# Building a nanobody grip on a YbaB/EbfC-family protein

## The site and the starting binder

The surface to be gripped is chemically mixed. One target helix presents a greasy strip, I79, L83 and A86, with charged R82 and E90 set among it and polar Q94 further along. Beside it lies a strand and loop, S46, S47, P48 and D49, which offers backbone polar groups and a nonpolar proline. A binder has to cover the grease without stranding the charges.

The target is a YbaB/EbfC-family DNA-binding protein from Pilimelia, possibly one domain of it: MRSSGGRDADRALAARVDGTYARFQRIREGAEALRRELSSLRVSVSSPDACVRATVDARGRLVDLHLDGSRCVGIDPAILARLITATVGEAAAQATAQVRSHVAAQLPESPAAPDLLADGDASGLLGRYAPGGPHSAGGRP

The binder is a nanobody, numbered here sequentially along its chain. It starts as: QVQLQESGGGLVQAGGSLRLSCAASGSIGSIKRWTWYRQAPGKQREWVATMWSTGTTVYASSVEGRFTLSRDNAKNTVYLQMNSLKPEDTAVYYCNLETNRGDYWGQGTQVTVSS

Folding the sequences together gives this model.
């Protein structure tokens, strides 16, 4: 019942190839699931008094803005603009936090999976909307 | 349960300063924003200023340039520094805190500005 040394080496190589392929497939499937989760991510935030409600996607892009006409009456337009800007900024910050949480939960095995989001889902949010970045919301010049 | 304790109100002459504090205690959760409102006798409650979790602040036009929000996240406390006070600033000041667990109000602190 003994295999030749060549047959043992061939079986060991095949098992190693199968294991590498299976690991690659799990990483790819995790990255694809993460991309789908992030594609559908929406974060909504309201201002005080619910005058402004802003909704952003995983990149922090504004996808909906609602102004309640009755609640916004009498607000100076310059102040309303600052309320909108602040509300959008908060929504983007919460979206960034949720993206980080999803990435951490989905990728316990490989640090390379964040790079699979290079089309801007996670990297764009971290680079564009991080505090101090050129596109962060709020009172920056 | 979350409880808010306002403090720092009192009587001050016009041109003076006061610093209000609002400390949150209990099962606070994630703070989303702090808001100050005020209500003068016979008037509707007026929004004064808000600080979001990002640290961004917005002020009503009546107080912009004179009032400043700050916070101490370790103490779950927000502060309203009120400078160049006017008799028109006389009101009961209310702290409002929104969290992931709910929306909470303090009982108010009186500010009286005499001239």
């Amino acid at each position: 019942m003994r295999s030749s040394g060549g047959r043992d080496a061939d079986r060991a190589l095949a098992a190693r190839v199968d294991g590498t392929y299976a690991r690659f497939q799990r990483i790819r499937e995790g990255a694809e699931a993460l991309r789908r989760e992030l594609s559908s991510l929406r974060v909504s935030v309201s201002s005080p008094d619910a005058c402004v409600r802003a909704t952003v996607d995983a990149r922090g892009r504004l996808v909906d803005l609602h102004l309640d006409g009755s609640r916004c009456v009498g607000i100076d337009p310059a102040i309303l603009a600052r309320l909108i800007t602040a509300t959008v900024g908060e929504a983007a910050a919460q979206a960034t936090a949720q993206v980080r949480s999803h990435v951490a939960a989905q990728l316990p095995e490989s640090p390379a999976a964040p790079d699979l989001l290079a089309d801007g889902d996670a990297s764009g949010l971290l680079g564009r909307y991080a505090p101090g970045g050129p596109h962060s919301a709020g009172g920056r010049p | 349960q979350v409880q808010l304790q306002e403090s720092g109100g009192g009587l001050v002459q016009a041109g003076g300063s006061l610093r209000l504090s609002c400390a949150a205690s209990g099962s606070i959760g994630s703070i989303k924003r702090w808001t100050w409102y005020r209500q003068a006798p016979g008037k509707q409650r007026e929004w004064v200023a808000t600080m979001w979790s990002t640290g961004t602040t917005v002020y009503a036009s009546s107080v912009e340039g004179r009032f400043t929000l700050s916070r101490d996240n370790a103490k779950n406390t927000v502060y309203l520094q009120m400078n160049s006070l006017k008799p028109e600033d006389t009101a009961v000041y209310y702290c409002n805190l929104e969290t992931n667990r709910g929306d909470y109000w303090g009982q108010g602190t009186q500010v009286t500005v005499s001239s």

In this design, W52 lies across the target's S47, P48, L83, A86 and E90, while W47 covers I79 and L83. V58 packs on R82 and L83, and E64 forms a salt bridge with R82. R33 and Y37 reach the strand and loop.

Structures and binding verdicts alike are computed, the verdicts being predictions drawn from how good each modeled interface looks; nothing here is measured. Each round changes the best design so far, and a change is carried forward only if the result is predicted to bind better.

## CDR2 on the helix, CDR1 on the loop

Round 1 makes T54L/V58D. In CDR2, T54 packs on the target's E90 and hydrogen-bonds to it through its own backbone, while V58 packs on R82 and L83. T54L/V58D is predicted to make binding much weaker, so the starting design stays. The model settles on no reliable placement for either new side chain. A likely factor is that D58 puts a charge where a nonpolar side chain had covered L83, though the round can't separate the two changes.

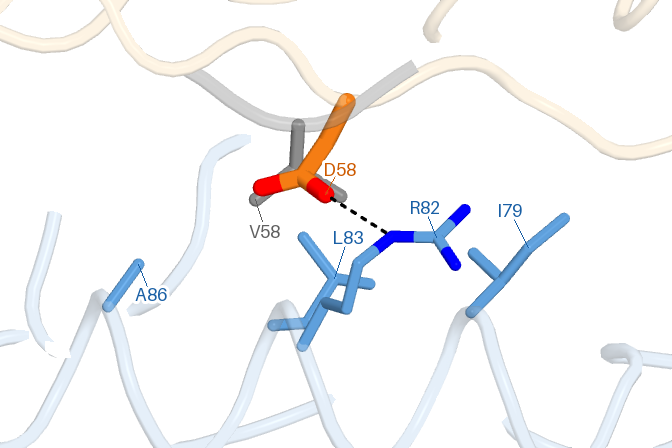
Close-up of V58D, with the old side chain in gray, the new one in orange and the target's I79, R82, L83 and A86 in blue. Each close-up shows one of several predicted models, with close polar atoms joined by dashes; the description keeps to bonds found in a majority of the models.

Round 2 makes R33W. R33, in CDR1, packs on the target's S47 and P48, and its side chain hydrogen-bonds to the backbone of S46 and S47. The grip of the R33W variant on the target is expected to loosen, and the starting design stays. W33 keeps only the packing on P48, and W47 loses its hold on L83. The probable reason is polarity: tryptophan covers the proline but doesn't replace arginine's hydrogen bonds to the strand.

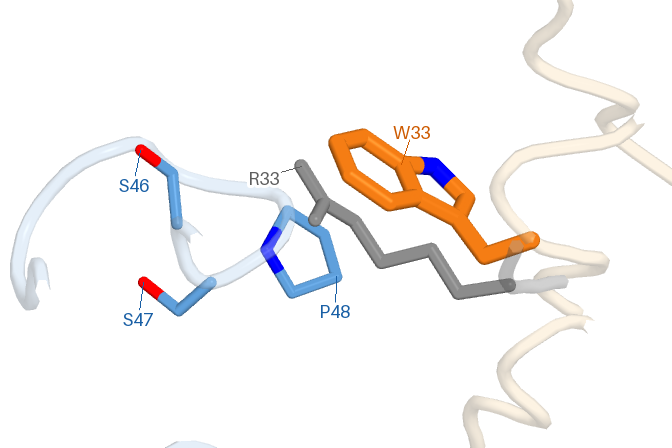
Close-up of R33W beside the target's S46, S47 and P48.

## Positions 35 and 59 at the margins

Round 3 makes T35V/Y59F. Both old residues sit at the edge of the contact, T35 just reaching the target's P48 and Y59 just reaching I79. Predicted binding call for T35V/Y59F: weakened relative to the best design so far, which remains the start. Neither new side chain gets a dependable position in the model. Both changes remove a hydroxyl, but with such slight contacts to begin with, the reason stays open.

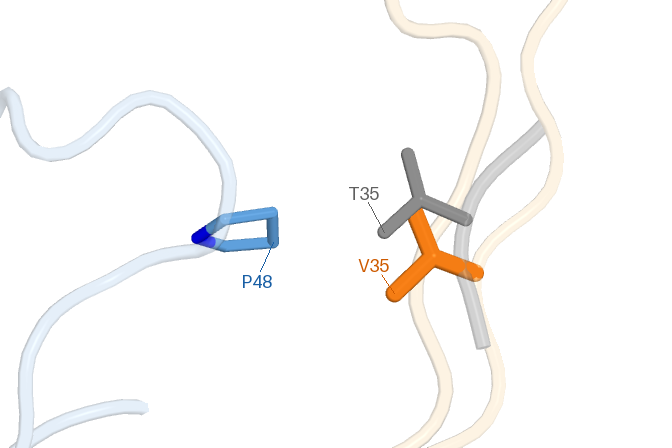
Close-up of T35V near the target's P48.

Round 4 makes Y59P, again replacing the CDR2 tyrosine that only grazes the target's I79. Should the binder carry Y59P, its affinity for the target is predicted to rise, and this variant becomes the best design so far. P59 itself still makes only light contact, now with I79 and R82. The differences lie around it: Y37 hydrogen-bonds to the backbone of P48, T57 gains a backbone hydrogen bond to R82, and W47 moves from I79 to D49. W52 gives up S47, and S53 loses its hydrogen bond to E90. With gains and losses mixed, the contacts alone don't explain the improvement.

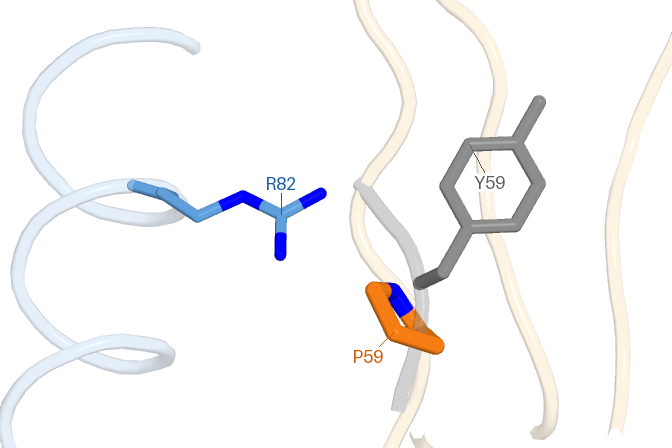
Close-up of Y59P near the target's R82.

## Position 52 across the helix

Round 5 makes W52L. W52, in CDR2, now packs on the target's L83, A86 and E90 and hydrogen-bonds to E90. W52L is predicted to make binding far weaker, so the Y59P design stays. The leucine has no reliable modeled position. Leucine is nonpolar too, but it is smaller and can't form the hydrogen bond, which probably leaves both the grease and E90 poorly served.

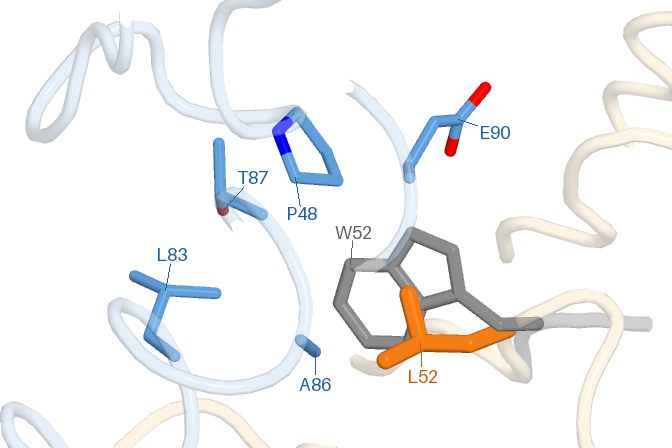
Close-up of W52L, laid onto the earlier design's pose, with the target's P48, L83, A86, T87 and E90.

Round 6 makes W52R, replacing the same tryptophan and the same contacts with L83, A86 and E90. The predicted grip of the W52R variant on the target loosens greatly, and the Y59P design stays. Arginine's position is also unresolved. Its charge could in principle suit E90, but that apparently doesn't make up for losing a broad aromatic surface over L83 and A86.

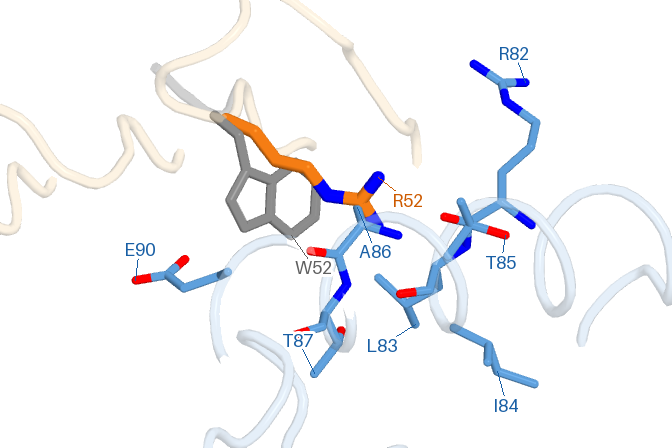
Close-up of W52R, laid onto the earlier design's pose, with the target's R82, L83, I84, T85, A86, T87 and E90.

## Positions 35, 59 and 58 revisited

Round 7 makes T35W, at the CDR1 threonine that just reaches the target's P48. Predicted binding call for T35W: essentially unchanged relative to the best design so far, so Y59P is kept. W35 now packs firmly on P48, and W52 adds contacts with S47 and T87. In exchange, R33 shifts its packing from P48 to E90, Y37 loses its hydrogen bond to the P48 backbone, and W47 lets go of D49. The larger aromatic surface seems to be paid for by its neighbors.

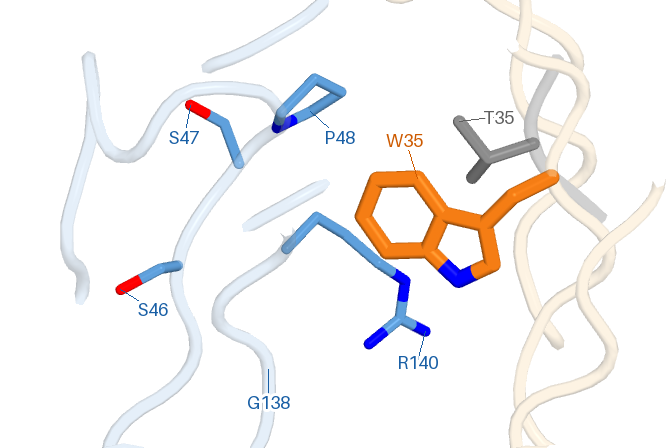
Close-up of T35W, with the target's S46, S47, P48, G138 and R140.

Round 8 makes T35I/P59I. T35 still grazes the target's P48, and P59 lightly touches I79 and R82. Should the binder carry T35I/P59I, its affinity for the target is expected to fall, and the Y59P design stays. I35 packs on P48 and S53 regains its hydrogen bond to E90, but I59 no longer reaches R82. Y37 and S61 also lose their hydrogen bonds to the backbones of P48 and D76. Added grease may not compensate for those polar contacts; which change is responsible can't be told.

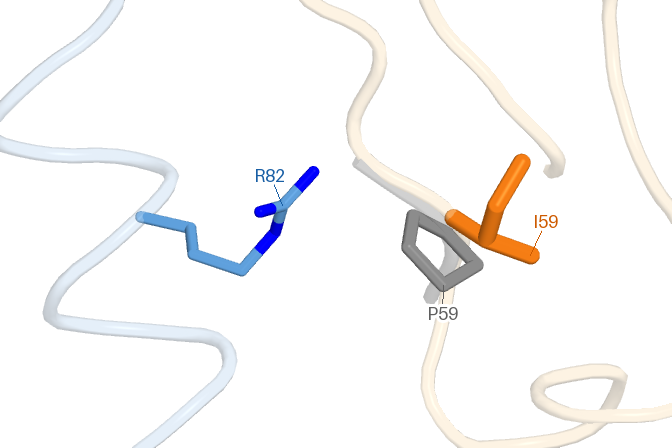
Close-up of P59I near the target's R82.

Round 9 makes V58A, at the CDR2 valine that packs on the target's R82 and L83. V58A is predicted to make binding much weaker, so the Y59P design stays. A58 only skims R82 and L83, and W52 loses its packing on E90. The likely reason is size: alanine is nonpolar like valine but too small to fill the same space.

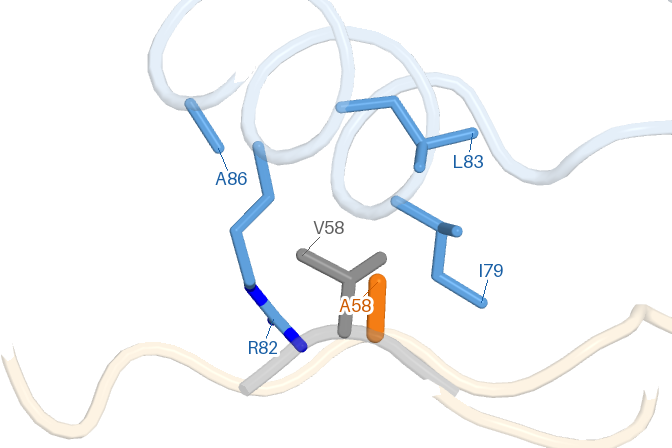
Close-up of V58A, with the target's I79, R82, L83 and A86.

## Positions 33, 52 and 50 between loop and helix

Round 10 makes R33W/W52H. R33 hydrogen-bonds to the backbone of the target's S46, packs on P48 and forms a salt bridge with E90; W52 covers L83, A86 and E90 and hydrogen-bonds to E90. The grip of the R33W/W52H variant is predicted to loosen, and the Y59P design stays. W33 packs on P48, A86 and T87, while H52 keeps A86 and the E90 hydrogen bond but drops L83. K32 gains packing on E90, yet W47 lets go of P48 and L83, and S61 loses the D76 backbone. Losing the arginine's charge and some aromatic area probably both matter, in proportions this round can't show.

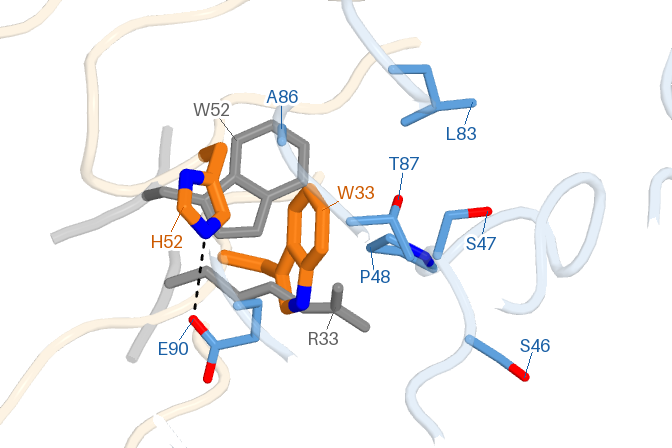
Close-up of R33W/W52H, with the target's S46, S47, P48, L83, A86, T87 and E90.

Round 11 makes T50K. T50, in CDR2, packs on the target's P48. Predicted binding call for T50K: far weaker than the best design so far, which remains Y59P. The lysine finds no trustworthy position. A long, charged side chain is probably a poor fit for a spot where a small one meets a nonpolar proline.

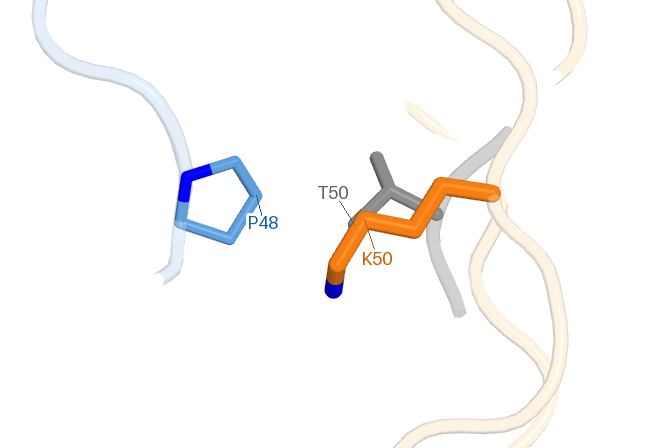
Close-up of T50K near the target's P48.

## The far end of the helix, and CDR3

Round 12 makes K32R/T57I. K32, in CDR1, grazes the target's E90 and Q94, and T57, in CDR2, hydrogen-bonds to R82 through its backbone. Should the binder carry K32R/T57I, its affinity for the target is predicted to rise, and this double variant becomes the best design so far. R32 packs properly on E90 and Q94, while I57 keeps the same backbone hydrogen bond. Arginine's larger charged group may suit this polar end of the helix better, but the round alone doesn't divide the credit.

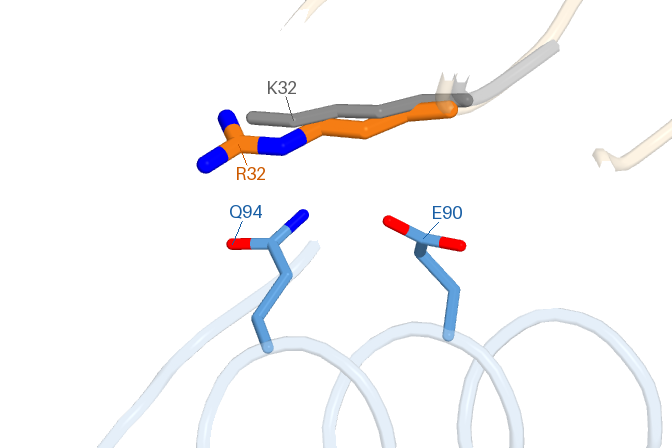
Close-up of K32R, with the target's E90 and Q94.

Round 13 makes N100D. N100 lies in CDR3 and has no steady contact with the target. N100D is predicted to make binding no different, so the K32R/T57I design stays. D100 has no steady contact either, which fits a position the target hardly senses.

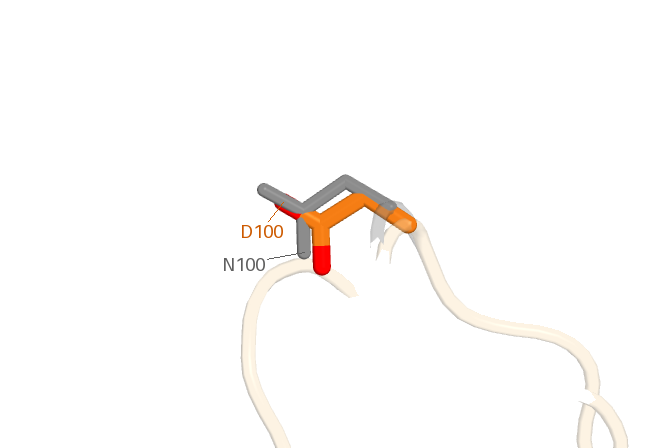
Close-up of N100D, with no target residue close enough to be drawn.

Round 14 makes T50D, at the CDR2 threonine packed on the target's P48. The predicted grip of the T50D variant loosens greatly, and the K32R/T57I design stays. D50 still packs on P48, so contact isn't what is missing; placing a charge against that nonpolar residue is the likelier problem.

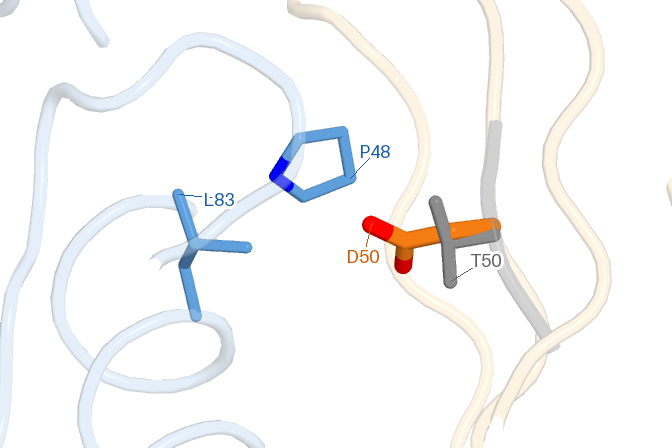
Close-up of T50D, with the target's P48 and L83.

Round 15 makes D103S. D103 is another CDR3 residue without steady target contact. Predicted binding call for D103S: improved relative to the best design so far, whose place it takes. S103 doesn't touch the target either. Elsewhere, R33 forms its salt bridge with E90 and W52 its hydrogen bond to the same residue, while R32 stops packing on E90. How a change this remote would bring that about isn't clear from the contacts.

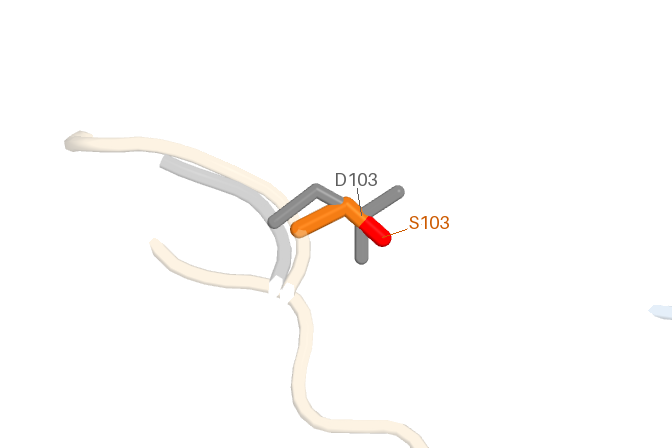
Close-up of D103S, with no target residue close enough to be drawn.

Round 16 makes R32K, at the CDR1 arginine that packs on the target's Q94. Should the binder carry R32K, its affinity for the target is expected to fall, so the D103S design stays. K32 still packs on Q94, and the listed contacts don't account for the drop. The result does suggest that R32 itself matters in this design.

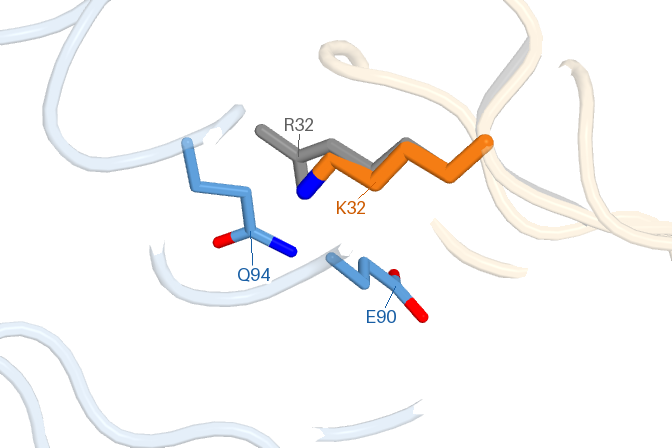
Close-up of R32K, with the target's E90 and Q94.

## The best design as a whole

The best design overall carries K32R/T57I/Y59P/D103S and is predicted to bind far better than the start: QVQLQESGGGLVQAGGSLRLSCAASGSIGSIRRWTWYRQAPGKQREWVATMWSTGTIVPASSVEGRFTLSRDNAKNTVYLQMNSLKPEDTAVYYCNLETNRGSYWGQGTQVTVSS

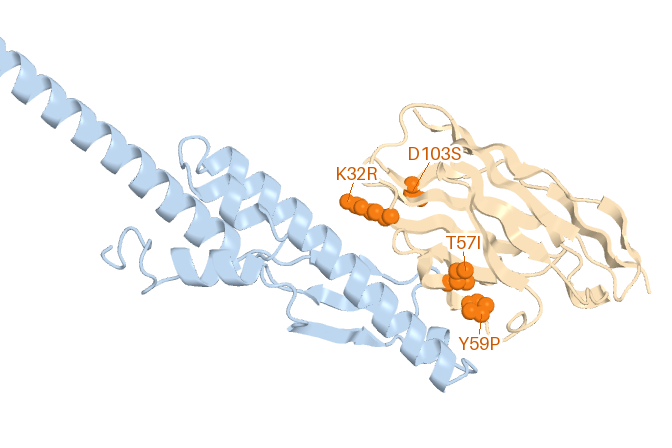
The whole final complex, with the target in pale blue, the binder in pale orange and the side chains that differ from the start as orange spheres.

## What this target wants from a binder

The predictions favor a broad aromatic side chain at position 52, covering the target's L83 and A86 and hydrogen-bonding to E90. Leucine and arginine both fare far worse there; histidine also loses, though only tested alongside R33W. Position 58 favors valine, since alanine appears too small, and aspartate fails in a pair with T54L.

Position 33 favors arginine, which joins the strand backbone to E90; tryptophan loses there both alone and paired. Position 50 favors a small, uncharged residue against P48, as either sign of charge is predicted to be very costly. Position 32 favors arginine over lysine near Q94.

Around these, W47 and Y37 hold the loop, and E64 pairs with R82, although it also sits close to the like-charged D76. At position 59, proline beats tyrosine, for reasons the contacts leave open. Position 35 gains nothing from a bulky tryptophan, and the benefit of I57 is untested by itself.

The main things to avoid are charge against P48, shrinking the side chains over L83, and trading R33's polar contacts for more grease. D103S adds a caution: a residue far from the target can still shift the prediction, so contacts alone are an incomplete guide.